# Side-chain replacements in a minibinder against a Shouchella cytosolic protein

A site that mixes aromatic and aliphatic side chains with acidic groups and exposed backbone poses a chemical problem: a binder must cover the nonpolar surface without depriving polar groups of partners. Here an 80-residue minibinder faces such a site on a cytosolic protein from Shouchella, possibly a single domain of it.

Target: MYDGRDLTELEGISPHMWTDEELAFFHHGMQQLSAYLNIQGNSRHNQILKEIERRGGLQKVDQSFS

Starting binder: MSKKKIIRAIKRLLSNIKKATDSKELSELIDELISADPDSVKELKELLKEALKRIPKSGSKIVKAFRAILRLILFFVKDQ

Modelled complex:
């Protein structure tokens, strides 16, 4: 379950500095609401997606966890 | 029309959180939000702000997750 920082703290921090848990959590939430995000929400979601991709994506977790 | 879709999407997300908690107090709070009939996204957001005041400041990971989702909606979801 989520044990990361709150959005009031993360708002001023580049997603490059977020944990994997923070990236995954907010990506999941924003993806479910993606059609309804404001301009800032869309921009932040894109930044989160690009950082997840730079880290190799969540789909590659099984190589690192075994 | 689009505000009805936004409200429905928010309530669906809240319902998913309800399924993840075994806290009766959190489940009842979520049920209040889901059963509400706001006339606008802005009105729903006011209800979410009030819900944030009722959530314990310290608590389980599910409480932290719920608080984080409410703030996500307040910060990043369209008002209209």
């Amino acid at each position: 379950m989520y044990d990361g920082r709150d959005l009031t703290e993360l708002e001023g921090i580049s997603p490059h500095m977020w944990t994997d848990e923070e990236l995954a959590f907010f990506h999941h939430g924003m993806q479910q609401l993606s059609a309804y995000l404001n301009i800032q929400g869309n921009s932040r979601h894109n930044q989160i997606l690009k950082e997840i991709e730079r880290r190799g994506g969540l789909q590659k977790v099984d190589q690192s966890f075994s | 029309m689009s505000k009805k879709k936004i409200i429905r999407a928010i309530k669906r997300l809240l319902s998913n959180i309800k399924k993840a908690t075994d806290s009766k107090e959190l489940s009842e709070l979520i049920d209040e939000l889901i059963s509400a009939d706001p006339d606008s996204v802005k009105e729903l957001k006011e209800l979410l702000k009030e819900a944030l005041k009722r959530i314990p400041k310290s608590g389980s990971k599910i409480v932290k997750a719920f608080r984080a989702i409410l703030r996500l909606i307040l910060f990043f979801v369209k008002d209209q």

The structures are models, and every effect on binding is a prediction drawn from them, not a measurement.

Initially, binder helix 1 lies against target Leu33 and Tyr36, while helix 4 runs from the target's N-terminus across Phe25 and Phe26 to Asn38. Each trial makes paired replacements in the running best, at first the starting binder.

## Trial 1: Lys64Arg and Val77Ile

Lys64Arg with Val77Ile gives a predicted loss. In helix 4, position 64 trades its salt bridge with target Asp3 for a hydrogen bond to the Tyr2 backbone. Loop residue Ile77 sits more closely against target Leu33, Tyr36 and Leu37 than valine, but this may not repay the lost charge pairing.

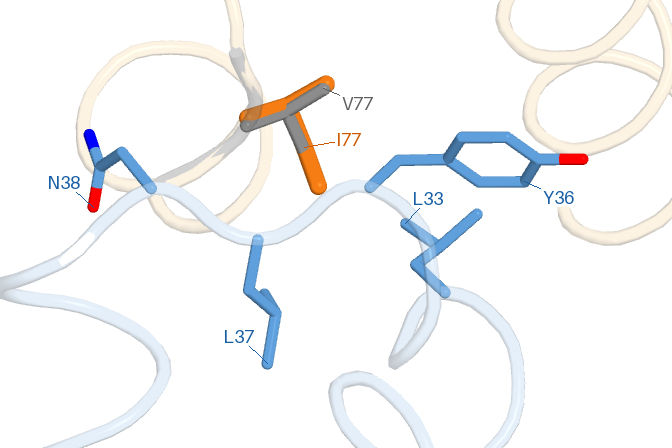
Val77Ile beside target Leu33, Tyr36, Leu37 and Asn38, with the old side chain gray, the new one orange and target residues blue. Each close-up shows one of several predicted models, with close polar atoms joined by dashes; the discussion ignores those that don't recur across predictions.

## Trial 2: Phe75His and Phe76Leu

Predicted binding is weaker with Phe75His and Phe76Leu. Both helix 4 positions keep their backbone hydrogen bonds to target Asn38. However, the more polar His75 gives up target Leu7 and Thr8, and Leu76 gives up Leu7, Met30 and Arg44. Uncovering Leu7 is a plausible cost.

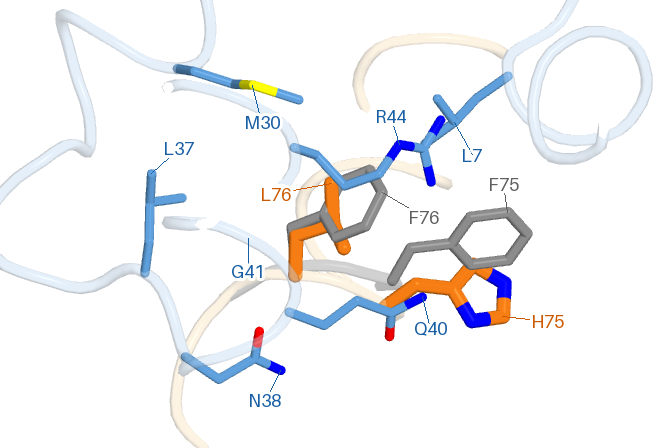
Phe75His and Phe76Leu near target Leu7, Met30, Asn38 and Arg44.

## Trial 3: Arg71Asp and Phe76Ser

Arg71Asp and Phe76Ser leave predicted binding about the same, and neither is kept. In helix 4, Asp71 puts a like charge beside target Asp6, formerly a salt-bridge partner, while Ser76 retains only the backbone hydrogen bond to target Asn38. These contacts do not explain the tolerance, which suggests that neither original side chain is essential.

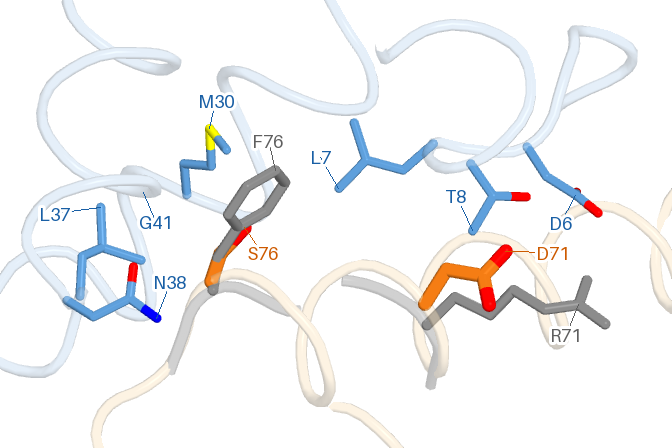
Arg71Asp and Phe76Ser with target Asp6, Leu7, Thr8 and Asn38.

## Trial 4: Lys61Arg and Ala65Ile

The modelled interaction gets weaker with Lys61Arg and Ala65Ile, both in helix 4. Lys61 rests on target Met1 and Asp3, whereas arginine only grazes Glu21. Ile65 meets target Phe25 as alanine does, so its branched bulk finds no new partner.

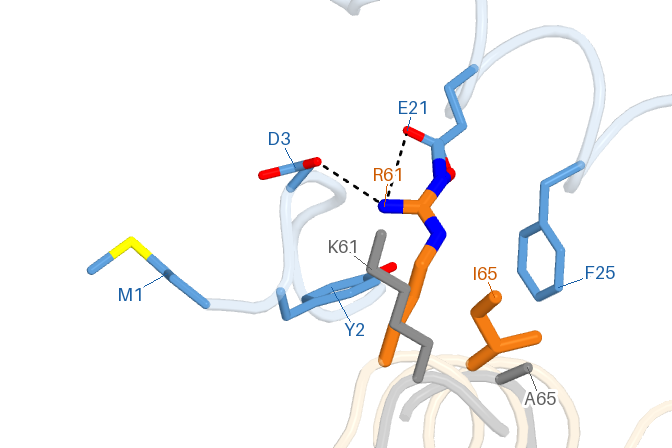
Lys61Arg and Ala65Ile among target Met1, Asp3, Glu21 and Phe25.

## Trial 5: Phe75Glu and Lys78Pro

Phe75Glu and Lys78Pro bring a predicted loss. Glu75 still touches target Leu7 but leaves Thr8 and places negative charge near Glu11. In the final loop, Pro78 lacks an amide hydrogen and loses lysine's backbone hydrogen bond to target Tyr36, keeping contact only with Asn38. Either replacement could be responsible.

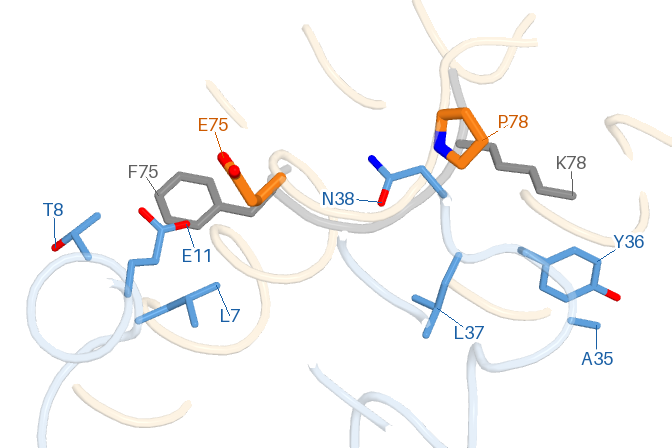
Phe75Glu and Lys78Pro with target Leu7, Glu11, Tyr36 and Asn38.

## Trial 6: Leu72Tyr and Val77Arg

A large predicted loss follows Leu72Tyr and Val77Arg. The variant has no reliably modelled placement, so its contacts are unknown. Leu72, in helix 4, normally covers target Phe26, Gly29 and Met30, a nonpolar patch that may not accommodate tyrosine. Arg77 also introduces charge near target Leu33 and Leu37.

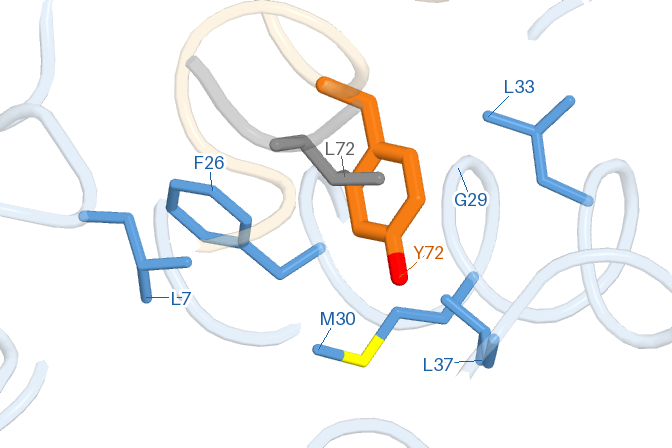
Leu72Tyr with target Phe26, Gly29 and Met30.

## Trial 7: Ala9Val and Phe76Leu

With Ala9Val and Phe76Leu, predicted binding is weaker. In helix 1, position 9 shifts from target Tyr36 to Gln32 and Leu33, and Leu76 no longer reaches target Met30 or Arg44. Binder Lys5 and Phe75 also lose target Tyr36 and Leu7, respectively, which new contacts elsewhere apparently fail to offset.

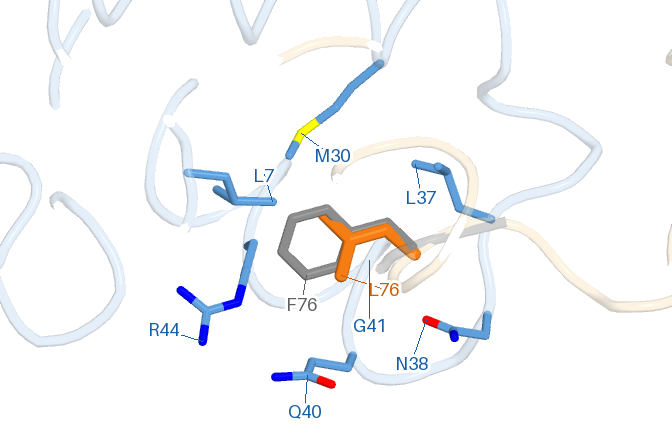
Phe76Leu amid target Leu7, Met30, Gln40, Gly41 and Arg44.

## Trial 8: Arg67Lys and Leu72Arg

Arg67Lys with Leu72Arg makes predicted binding much weaker. No dependable arrangement of the complex emerges. In helix 4, Arg67 only brushes target Asp6, and lysine preserves its charge. The likelier cause is Arg72, which would bring charge into the nonpolar patch at target Phe26 and Met30.

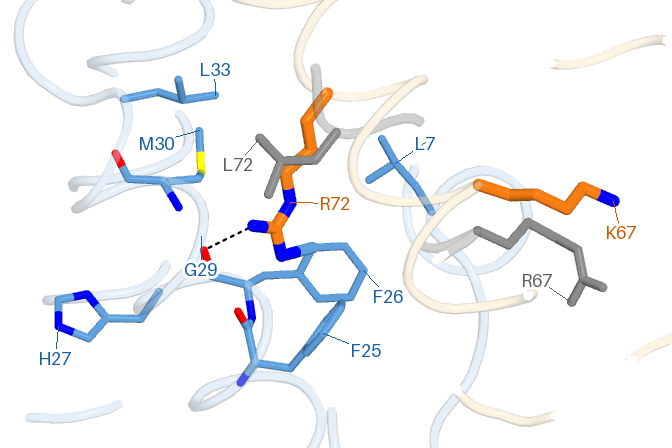
Arg67Lys and Leu72Arg near target Phe26, Gly29 and Met30.

## Trial 9: Ala9Pro and Arg71Tyr

Ala9Pro and Arg71Tyr give a predicted gain, and both enter the running best. Pro9 contacts target Leu33 instead of Tyr36, which binder Lys5 also leaves. Tyr71 exchanges the salt bridge with target Asp6 for packing against Asp6 and Thr8. A broad ring may suit this surface, although proline could equally contribute.

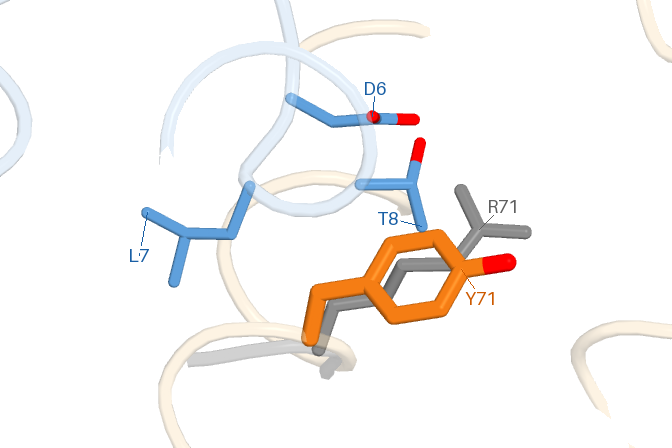
Arg71Tyr beside target Asp6, Leu7 and Thr8.

## Trial 10: Ala65Ile and Ile73Met

The modelled interaction gets much weaker with Ala65Ile and Ile73Met. The binder cannot be placed with confidence. Ala65 fits against target Met1 and Phe25, where isoleucine may be too bulky. Ile73 hardly reaches target Leu33, but its replacement could disturb how helix 4 sits within the binder.

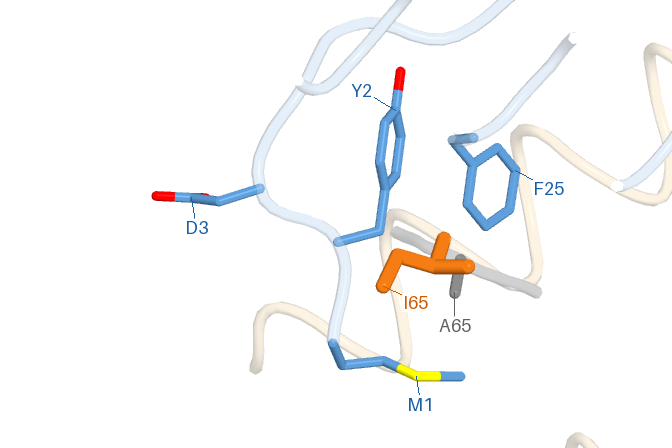
Ala65Ile, with the variant laid onto the earlier pose, near target Met1 and Phe25.

## Trial 11: Ser60Asp and Phe76Leu

Predicted binding is stronger with Ser60Asp and Phe76Leu, and both are carried forward. Loop position 60 has no persistent target contact before or after. Leu76 keeps target Leu7, Gln40, Gly41 and the Asn38 backbone bond but releases Met30 and Arg44, and other contacts disappear too. The contacts do not explain the gain. Since Leu76 accompanies losses in trials 2 and 7, the rest of the sequence evidently matters.

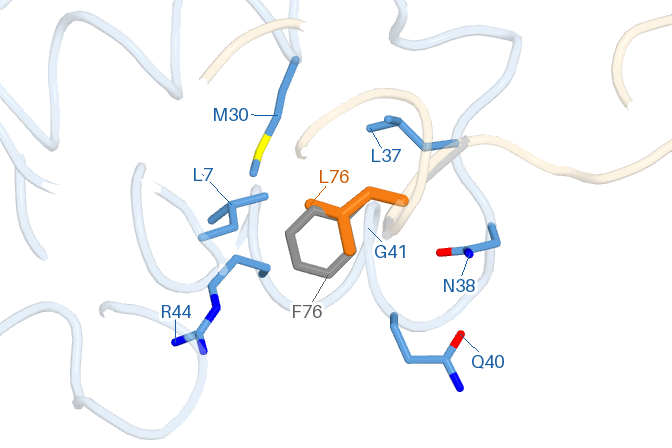
Phe76Leu with target Leu7, Met30, Asn38, Gln40 and Gly41.

## Trial 12: Lys64Tyr and Leu72Ser

Lys64Tyr and Leu72Ser produce a large predicted loss. The binder adopts a different pose, with Tyr64 against target Met1, Tyr2, Phe25 and His28 and the Asp3 salt bridge gone. Small, polar Ser72 touches target Gly29 but not Phe26. Both a charge pair and a nonpolar anchor are removed, and either may matter.

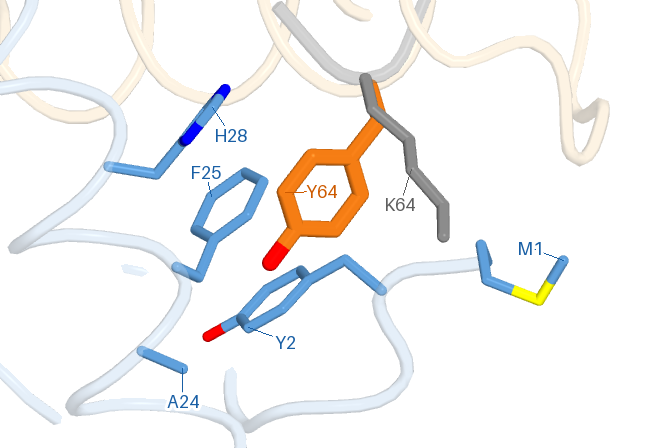
Lys64Tyr, with the old binder laid onto the new pose, near target Met1, Tyr2, Phe25 and His28.

## Trial 13: Ile17Phe and Leu76Phe

Ile17Phe and Leu76Phe result in a predicted loss. Phe17, in helix 1, settles on target Met1, which isoleucine scarcely touches, while binder Lys61 loses that contact. Phe76 regains target Met30 and Arg44. Added contacts alone cannot explain the loss, though Phe17 may displace Lys61.

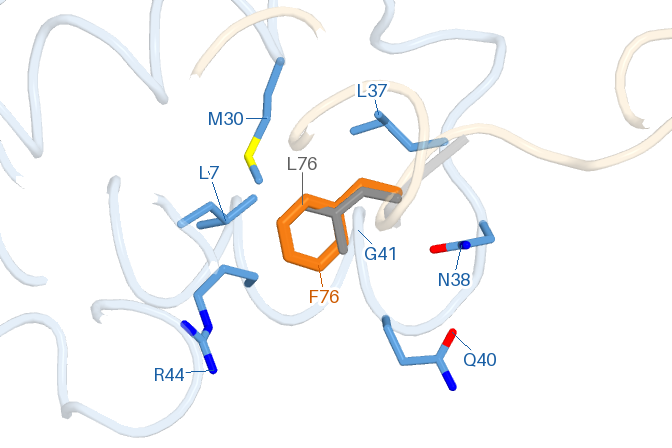
Leu76Phe near target Leu7, Met30 and Arg44.

## Trial 14: Ala65Leu and Leu76Phe

Predicted binding is much weaker with Ala65Leu and Leu76Phe. Phe76 again reaches target Met30 and Arg44. Leu65 keeps target Phe25 but swaps Met1 for Tyr2, while binder Lys61 and Lys64 lose packing on target Tyr2 and Asp3, respectively. As in trials 4 and 10, bulk at position 65 may crowd the target's N-terminus.

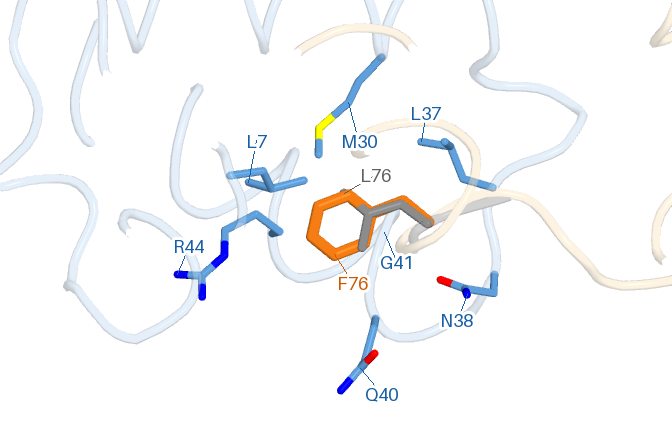
Leu76Phe among target Met30, Gln40, Gly41 and Arg44.

## Trial 15: Pro9Thr and Ala68Pro

Pro9Thr and Ala68Pro lead to a large predicted loss. Thr9 touches target Tyr36 instead of Leu33, and Pro68 trades target Phe26 for Asp6. Binder Lys61 and Lys64 also lose packing at the target's N-terminus. Proline removes a helical hydrogen bond and may distort helix 4, though Pro9 shows that it is tolerated elsewhere.

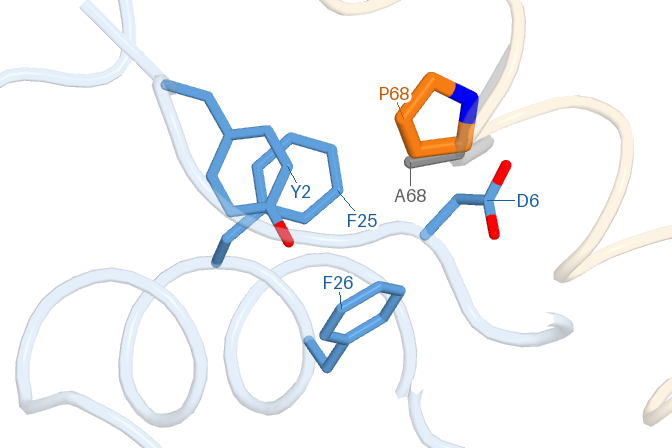
Ala68Pro with target Tyr2, Asp6, Phe25 and Phe26.

## Trial 16: Asn16Lys and Ser35Glu

The modelled interaction gets stronger with Asn16Lys and Ser35Glu, and both join the running best. In helix 1, Asn16 only skims target Met1, whereas the longer lysine lies against target Phe65 and hydrogen-bonds to its backbone. Position 35, in helix 2, has no lasting target contact either way, making Lys16 the likelier contributor.

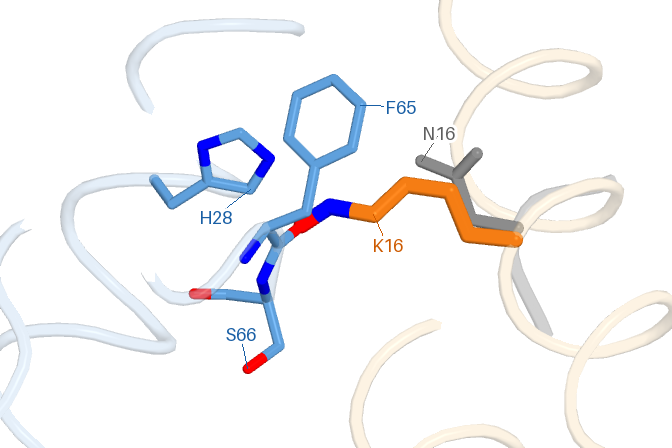
Asn16Lys near target His28, Phe65 and Ser66.

## Trial 17: Ser2Gln and Ile6Ala

Ser2Gln with Ile6Ala yields a large predicted loss. Loop position 2 never engages the target steadily. Ala6, in helix 1, still touches target Tyr36 but offers less nonpolar surface. Binder Pro9 moves from target Leu33 to Tyr36, and binder Arg12 and Lys61 lose hydrogen bonds to target Gln32 and Tyr2, suggesting that isoleucine helps position the binder.

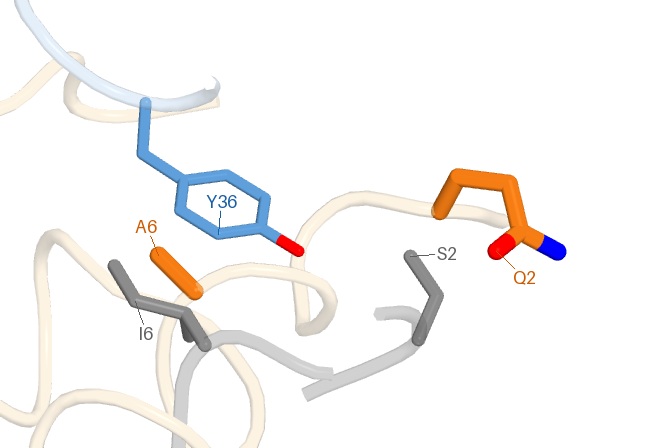
Ser2Gln and Ile6Ala with target Tyr36.

## The final design

The overall best comes from trial 16 and carries Ala9Pro, Asn16Lys, Ser35Glu, Ser60Asp, Arg71Tyr and Phe76Leu. Its interface is confidently modelled, and its predicted binding is much stronger than that of the starting binder.

Final binder: MSKKKIIRPIKRLLSKIKKATDSKELSELIDELIEADPDSVKELKELLKEALKRIPKSGDKIVKAFRAILYLILFLVKDQ

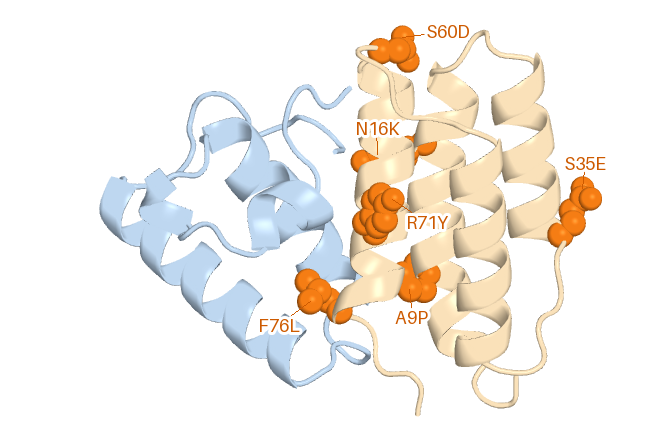
The final complex, with the target pale blue, the binder pale orange and side chains that differ from the start as orange spheres.

## What this target wants from a binder

Because replacements come in pairs, single-position preferences remain inferences. Along binder helix 4, the predictions favor Leu72 on target Phe26 and Gly29, small alanines at 65 and 68 against target Phe25, and aromatic rings at 71 and 75 over target Asp6, Leu7 and Thr8. Lys61 and Lys64 suit the target's N-terminus, with Lys64 pairing with Asp3. Position 76 needs no aromatic ring, and the backbones of 75, 76 and 78 bond to target Asn38 and Tyr36.

In helix 1, the predictions favor Ile6 on target Tyr36, Pro9 on target Leu33 and Lys16 reaching target Phe65. They disfavor bulk at 65, polar or charged side chains at 72 and 75, proline at 68 or 78, and shortening Ile6.